Biochemist: How does a nanobody grip a surface that mixes greasy leucine and isoleucine side chains with lysines, carboxylates and exposed backbone? That is the problem on our target, an archaeal molybdopterin oxidoreductase, or possibly one domain of it.

Target sequence: MKNEIICISCPLGCYLTVNHNQNKLKNVIGNRCSLGLNYAKKEILNPERTLTTTVKVSNGNLPLVSVKTSQPIPKNKIFSAMKLLAKIKIDAPVEIGEKIIQNIFDTNANVIATKNIIKMKK

Starting nanobody: QVQLQESGGGLVQAGGSLRLSCAASGYTFSSLSLGWYRQAPGKEREFVAAIYQLDITNYADSVKGRFTISRDNAKNTVYLQMNSLKPEDTAVYYCAASRGWTDDFKYWGQGTQVTVSS

Predicted starting complex, target first:
């Protein structure tokens, strides 16, 4: 199989052509340094993405809080993570950086809040 | 802030059973993660069991199959059912809570003594 990707590991933005068979990397063309080779290997064999979404909030001035994973997680866990986050909630107040879920699906990534939500009082 | 109060400790013979309860107040109970820890004399506090949202549970290996954590959101109470008790289960048992789905428990009860005699 052949994929064309842009290396984002440095400002050069090398255009990479990656040849592979399933889980085996055959070669990489277009990299100018080892960063480009490592990027191609990771992107093709073990793709990861940062997840951003929302979580329900109880007793807040807003009903949802924006969240993200603290680091990229395996692409194949994104859907499961979104399903889990849609089912849970947290009670206000919520502070930026607060852990909503620790170590989601054993990825070593936390799900953290990216917005403050204040408690609604009357 | 979350306030926690344990009950149900006592003296029991080896092989017996006890049920610990922990009443929580101060925040939305159904959003809390809840756990039980224990500390035997001269030892560090150790994890026993936790229950998260959606009733997902986790247990220390030493108590799997003997202890069951559960909760009743209507009563704001988490339970630890302890069966087949052994003398090595003797400890002060602490209820713990966190606001998120984390093992970083920040809220603690005062503890309840469990003593298992041989």
């Amino acid at each position: 199989m052949k994929n064309e990707i842009i290396c984002i590991s440095c400002p050069l933005g090398c255009y990479l052509t990656v040849n592979h068979n399933q889980n085996k990397l055959k070669n990489v063309i277009g990299n100018r340094c080892s960063l480009g080779l490592n990027y191609a290997k990771k992107e093709i064999l073990n793709p990861e993405r940062t997840l951003t979404t929302t979580v329900k909030v109880s007793n807040g001035n807003l009903p949802l809080v924006s969240v993200k994973t603290s680091q990229p997680i395996p692409k194949n866990k994104i859907f499961s993570a979104m399903k889990l986050l849609a089912k849970i909630k947290i009670d206000a107040p919520v502070e930026i950086g607060e852990k909503i879920i620790q170590n989601i699906f054993d990825t070593n990534a936390n799900v953290i809040a990216t917005k403050n939500i204040i408690k609604m009082k009357k | 802030q979350v306030q926690l109060q344990e009950s149900g400790g006592g003296l029991v013979q080896a092989g017996g059973s006890l049920r610990l309860s922990c009443a929580a107040s101060g925040y939305t109970f159904s959003s809390l993660s809840l756990g039980w820890y224990r500390q035997a004399p001269g030892k560090e506090r150790e994890f026993v069991a936790a229950i998260y949202q959606l009733d997902i549970t986790n247990y220390a290996d030493s108590v799997k199959g003997r202890f069951t954590i559960s909760r009743d959101n209507a009563k704001n109470t988490v339970y630890l059912q302890m069966n087949s008790l052994k003398p090595e289960d003797t400890a002060v048992y602490y209820c713990a809570a966190s606001r998120g789905w984390t093992d970083d428990f920040k809220y603690w009860g005062q503890g309840t003594q469990v003593t298992v005699s041989s």

Structural biologist: It has to cover nonpolar surface while giving the polar groups partners. Every structure and binding effect here comes from computation, not measurement, and numbering is sequential along each chain, not by an antibody scheme.

At the start, the binder's Tyr27 and Thr28 in CDR1 meet target Asp91, while Gln53 and Leu54 in CDR2 cover target Ile88. In CDR3, Arg99 hydrogen-bonds to the target backbone and forms a salt bridge with Glu98. Binder Trp101 rests on target Leu84, Ile88 and Ile101, pairing its backbone with that of target Ile100 and Gln102.

Biochemist: With that as the baseline, what does Y52F+G100Y do?

Structural biologist: Predicted affinity increases, and this mutant becomes the baseline. Binder Gly100 only grazes the target, whereas Tyr100 lies against target Ile90, Glu98, Lys99 and Ile100 and hydrogen-bonds to Glu98. Binder Ser31 also gains a hydrogen bond to the target's Lys89 backbone. CDR2 position 52 has no lasting contact either way, so the new tyrosine is the likelier cause, though it isn't isolated.

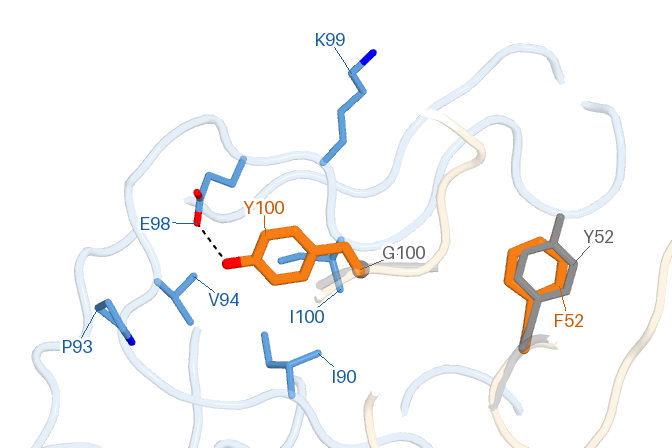
Y52F+G100Y near target Ile90, Glu98, Lys99 and Ile100, with old side chains gray, new ones orange and target residues blue. Throughout, dashed lines are the polar contacts of just the one model drawn; the discussion ignores those that don't recur across predictions.

Biochemist: How about L54R+Y100G?

Structural biologist: It is predicted to bind much more weakly. The nanobody docks differently: its Arg54 leaves the leucine's place by target Lys87 to lie on Ile90 and Ile100 and pair with Glu98, while its Gly100 only brushes target Gln102 and Asn103. The new salt bridge apparently cannot replace the old packing.

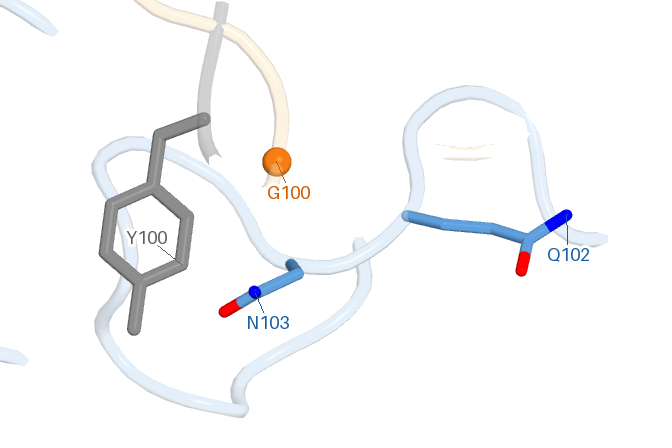
Y100G near target Gln102 and Asn103, with the old binder laid onto the new pose.

Biochemist: And Y100P+T102Q?

Structural biologist: Predicted affinity falls sharply, and no reliable pose emerges. Proline removes the binder's ring and constrains CDR3 beside Trp101's backbone pairing, while glutamine replaces the threonine that touches target Gln102. Either could be responsible.

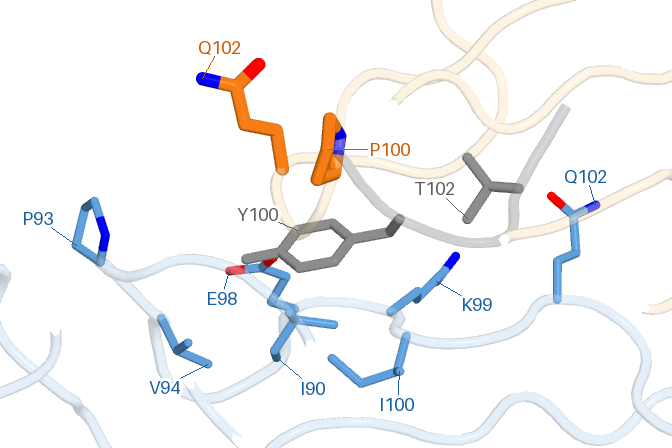
Y100P+T102Q with target Ile90, Glu98, Ile100 and Gln102.

Biochemist: What happens with L54Q alone?

Structural biologist: This mutant is predicted to bind far worse, and its placement becomes uncertain. Binder Leu54 leans on target Lys87, whose side chain is hydrocarbon up to its charged tip. A polar amide of similar size presumably suits that surface less well.

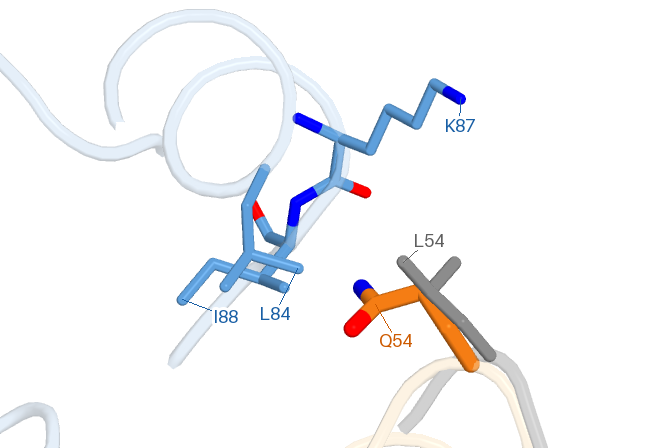
L54Q laid onto the earlier pose, beside target Leu84, Lys87 and Ile88.

Biochemist: What about R99S+Y100V?

Structural biologist: Predicted affinity is much lower, with no trustworthy arrangement of the chains. Serine is probably too short for the binder arginine's hydrogen bonds to the backbone of target Asp91 and Pro93, and valine lacks tyrosine's reach and hydroxyl.

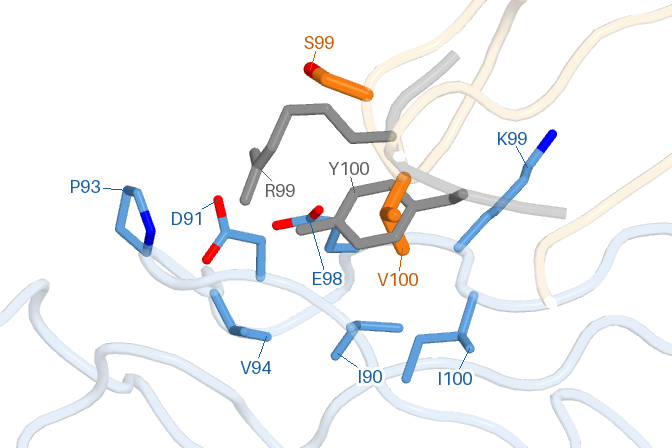
R99S+Y100V among target Ile90, Asp91, Pro93 and Glu98.

Biochemist: And R99P+Y100F?

Structural biologist: The pair is predicted to weaken binding greatly, leaving the pose unresolved. Phenylalanine keeps the ring but cannot hydrogen-bond to target Glu98. Proline removes the arginine's donors and restricts the loop, so we can't blame the hydroxyl alone.

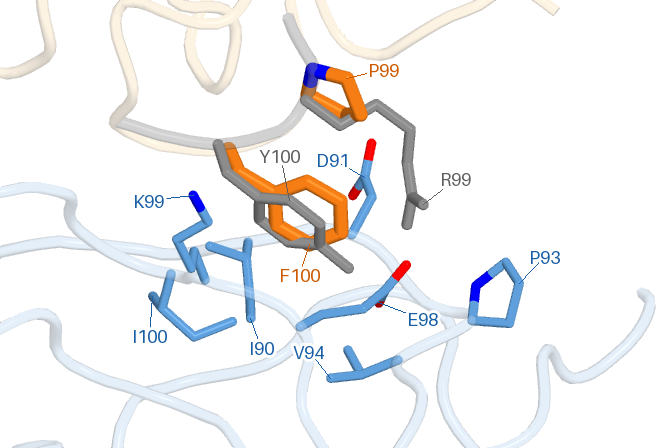
R99P+Y100F laid onto the earlier pose, near target Asp91, Pro93 and Glu98.

Biochemist: Where does Y27R+Y100L come out?

Structural biologist: Predicted affinity decreases steeply. Binder Arg27 forms a salt bridge with target Asp91, which the baseline's Tyr27 hardly touches, but sits near the like charge of target Lys119. Binder Leu100 still contacts target Glu98 and Ile100, but loses Ile90, Lys99 and the hydrogen bond. Binder Thr28 and Ser31 lose hydrogen bonds too, so the salt bridge comes with substantial losses.

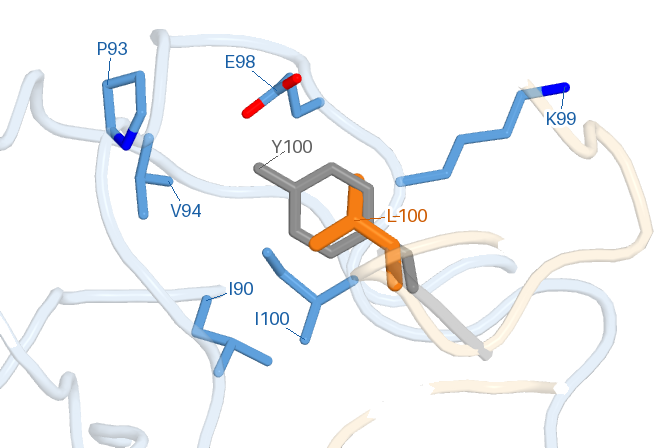
Y100L against target Ile90, Glu98, Lys99 and Ile100.

Biochemist: What does N58K+Y100G give?

Structural biologist: It is predicted to bind much worse. Binder position 58 in CDR2 makes no persistent contact with either side chain. Glycine gives up the tyrosine's packing and hydrogen bond, and binder Asp103 loses its bond to target Gln102. The missing ring is the likelier explanation.

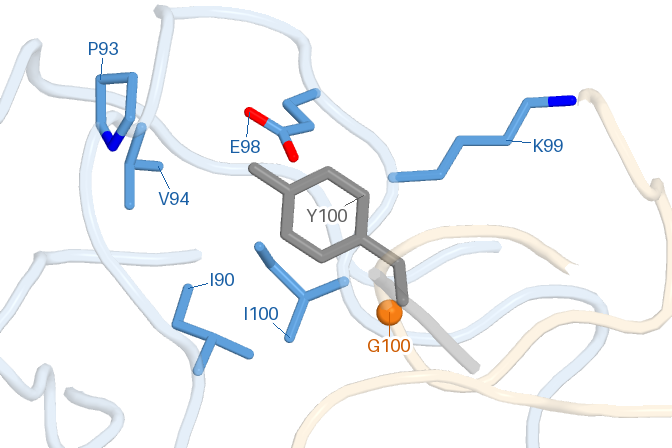
Y100G beside target Ile90, Glu98, Lys99 and Ile100.

Biochemist: And Q53M+Y100A?

Structural biologist: Predicted affinity is far lower. Binder Met53 keeps glutamine's contact with target Ile88 but loses its hydrogen bond to the Lys89 backbone, and binder Ala100 scarcely reaches target Lys99 and Ile100. Both mutations give up a polar anchor.

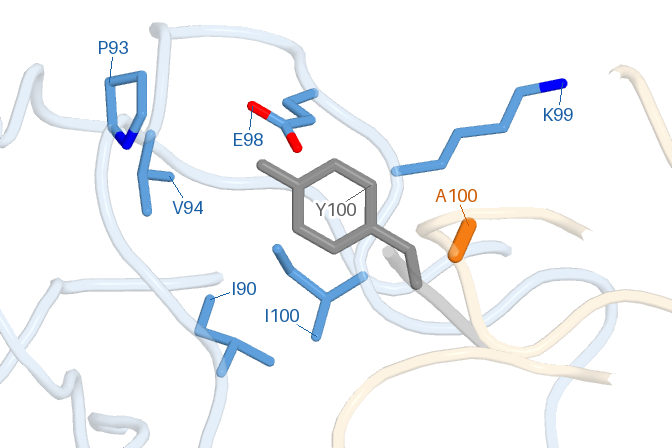
Y100A facing target Ile90, Glu98, Lys99 and Ile100.

Biochemist: How does R99K fare by itself?

Structural biologist: It is predicted to bind more weakly. The binder's arginine hydrogen-bonds to the backbone of target Asp91 and Pro93, while lysine holds no stable contact. Since the charge is unchanged, I infer that the broad guanidinium, with its spread of donors, is what fits.

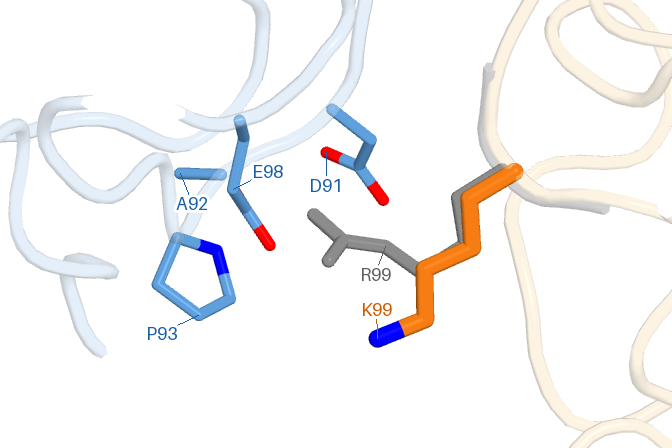
R99K near target Asp91, Ala92, Pro93 and Glu98.

Biochemist: And R99K+W101Y?

Structural biologist: Predicted affinity drops a long way, and the complex has no dependable pose. The drop exceeds that for R99K alone, implicating the binder's tryptophan. Tyrosine's smaller ring probably covers target Leu84, Ile88 and Ile101 less well.

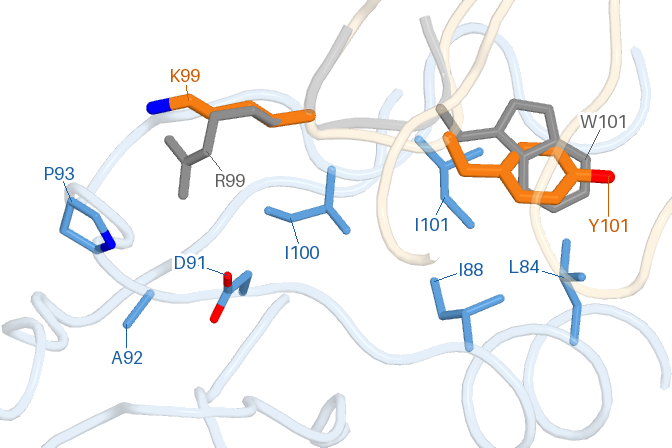
R99K+W101Y with target Leu84, Ile88, Asp91, Pro93 and Ile101.

Biochemist: What about Y100F+T102D?

Structural biologist: This mutant is predicted to bind far more weakly, without a clear docking position. The binder loses the hydroxyl that bonds to target Glu98, and a carboxylate replaces its threonine against target Gln102. Their separate costs are unknown.

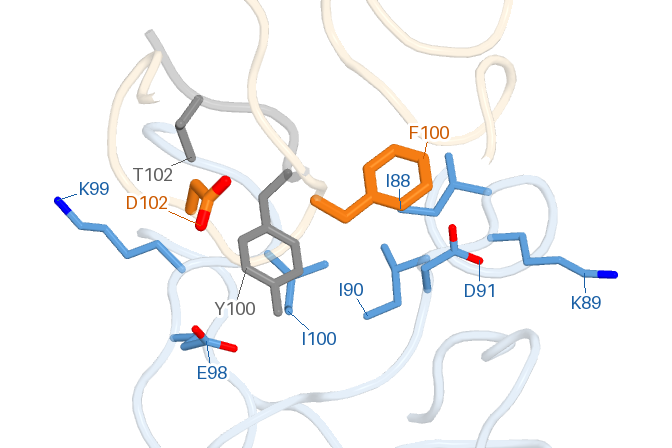
Y100F+T102D laid onto the earlier pose, near target Ile90, Glu98, Lys99 and Ile100.

Biochemist: And Y27F+L54Y?

Structural biologist: Predicted affinity decreases markedly, and the placement is unreliable. Binder Tyr27 only skims target Asp91, so I suspect position 54 more. Tyrosine there may be too bulky or polar beside target Lys87, consistent with the poor results for arginine and glutamine.

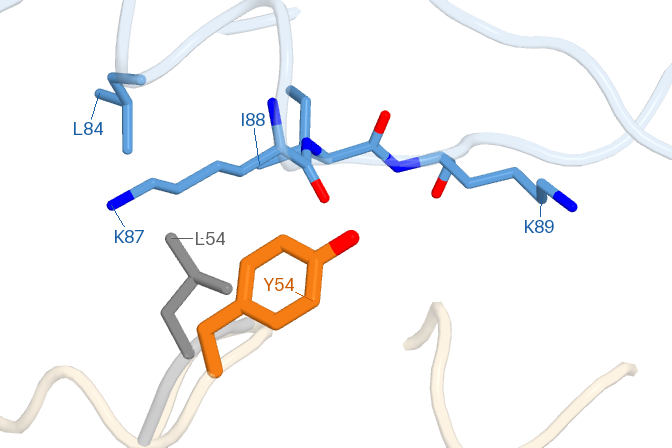
L54Y laid onto the earlier pose, beside target Leu84, Lys87, Ile88 and Lys89.

Biochemist: What comes of I56S+Y100G?

Structural biologist: These mutations are predicted to weaken binding severely, and no convincing pose remains. Binder Ile56 in CDR2 has no regular target contact to lose, which again points toward the missing Tyr100.

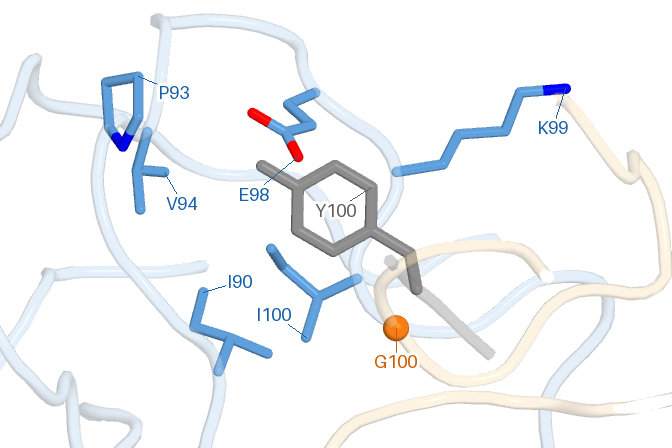
Y100G near target Ile90, Glu98, Lys99 and Ile100.

Biochemist: And T28I+Y100K?

Structural biologist: Predicted affinity is much lower, with the docking in doubt. Isoleucine lacks the hydroxyl that binder Thr28 offers target Asp91. Lysine might in principle pair with target Glu98, but it has no flat ring to lay over the isoleucines.

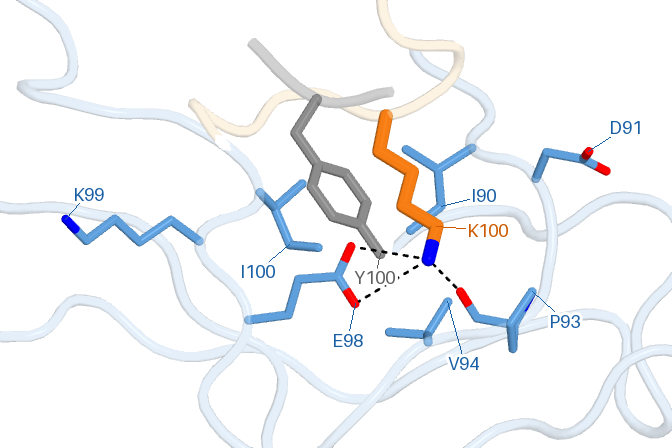
Y100K among target Ile90, Glu98, Lys99 and Ile100.

Biochemist: What does S31T do?

Structural biologist: It is predicted to bind more tightly and becomes the baseline. In CDR1, serine's hydrogen bond to the target's Lys89 backbone gives way to threonine packing against Lys89 and Ile90. The added methyl seems to fill space that is worth more than the bond.

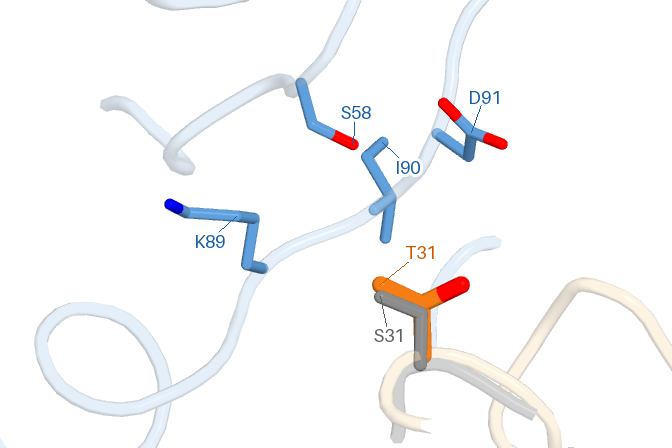
S31T next to target Ser58, Lys89, Ile90 and Asp91.

Biochemist: And T31S+Q53L?

Structural biologist: The mutant is predicted to bind far worse. Binder Ser31 trades the threonine's packing for a hydrogen bond to the target's Asp91 backbone, and binder Leu53 keeps target Ile88 but loses the Lys89 backbone bond. Binder Leu54 gains contact with Ile88, yet CDR3 suffers: Arg99 loses target Asp91, and Tyr100 leaves Lys99 and switches its hydrogen bond from Glu98 to the Pro93 backbone. Either mutation may contribute, so Thr31 and Gln53 both stay.

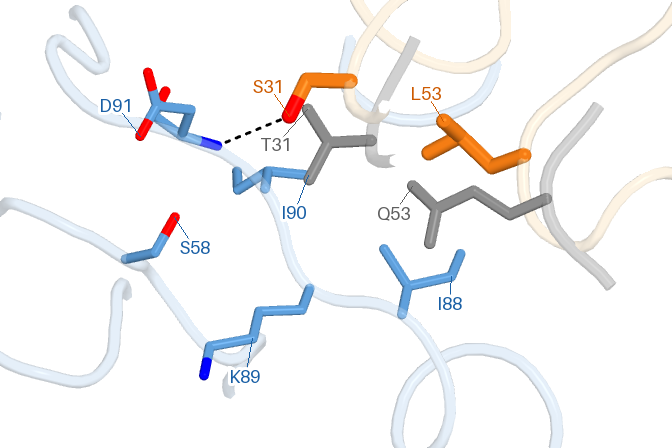
T31S+Q53L beside target Ile88, Lys89, Ile90 and Asp91.

Biochemist: How about I56D+D103N?

Structural biologist: Predicted affinity is higher, and both mutations are kept. Binder position 56 still has no steady contact. In CDR3, Asn103 bonds to target Gln102 through its backbone, replacing the aspartate's hydrogen bond, and binder Leu54 gains packing on target Ile88. These modest shifts don't clearly explain the gain or assign it to either mutation.

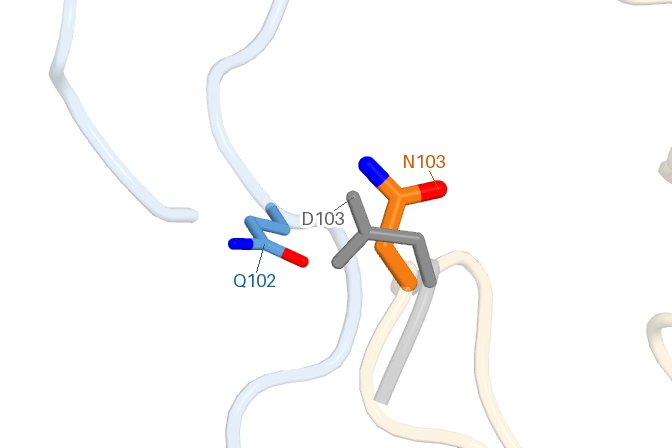
D103N beside target Gln102.

Biochemist: Which design is best overall?

Structural biologist: That one, carrying S31T+Y52F+I56D+G100Y+D103N. It is predicted to bind far better than the start, with a confidently modelled interface.

Final nanobody: QVQLQESGGGLVQAGGSLRLSCAASGYTFSTLSLGWYRQAPGKEREFVAAIFQLDDTNYADSVKGRFTISRDNAKNTVYLQMNSLKPEDTAVYYCAASRYWTNDFKYWGQGTQVTVSS

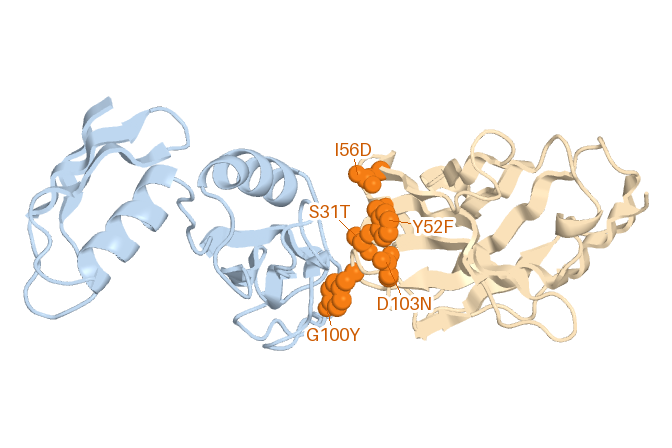
The final complex, with the target pale blue, the binder pale orange and side chains that differ from the start as orange spheres.

Biochemist: So what does this target want from a binder?

Structural biologist: In the binder's CDR3, the predictions favor Arg99 for the target backbone at Asp91 and Pro93, and Tyr100 to cover target Ile90 and Ile100 while bonding to Glu98. Every replacement of that tyrosine fares badly, although each comes with another mutation. Binder Trp101 supplies a large nonpolar face for target Leu84, Ile88 and Ile101, with backbone pairing alongside.

In the other loops they favor binder Thr28 bonding to target Asp91, Thr31 packing on target Lys89 and Ile90, Gln53 reaching the Lys89 backbone, and an aliphatic Leu54 against target Lys87 and Ile88.

They argue against shrinking the CDR3 aromatics, treating lysine as equivalent to arginine, putting polar or bulky side chains at binder position 54, and trading close packing and hydrogen bonds for a new salt bridge.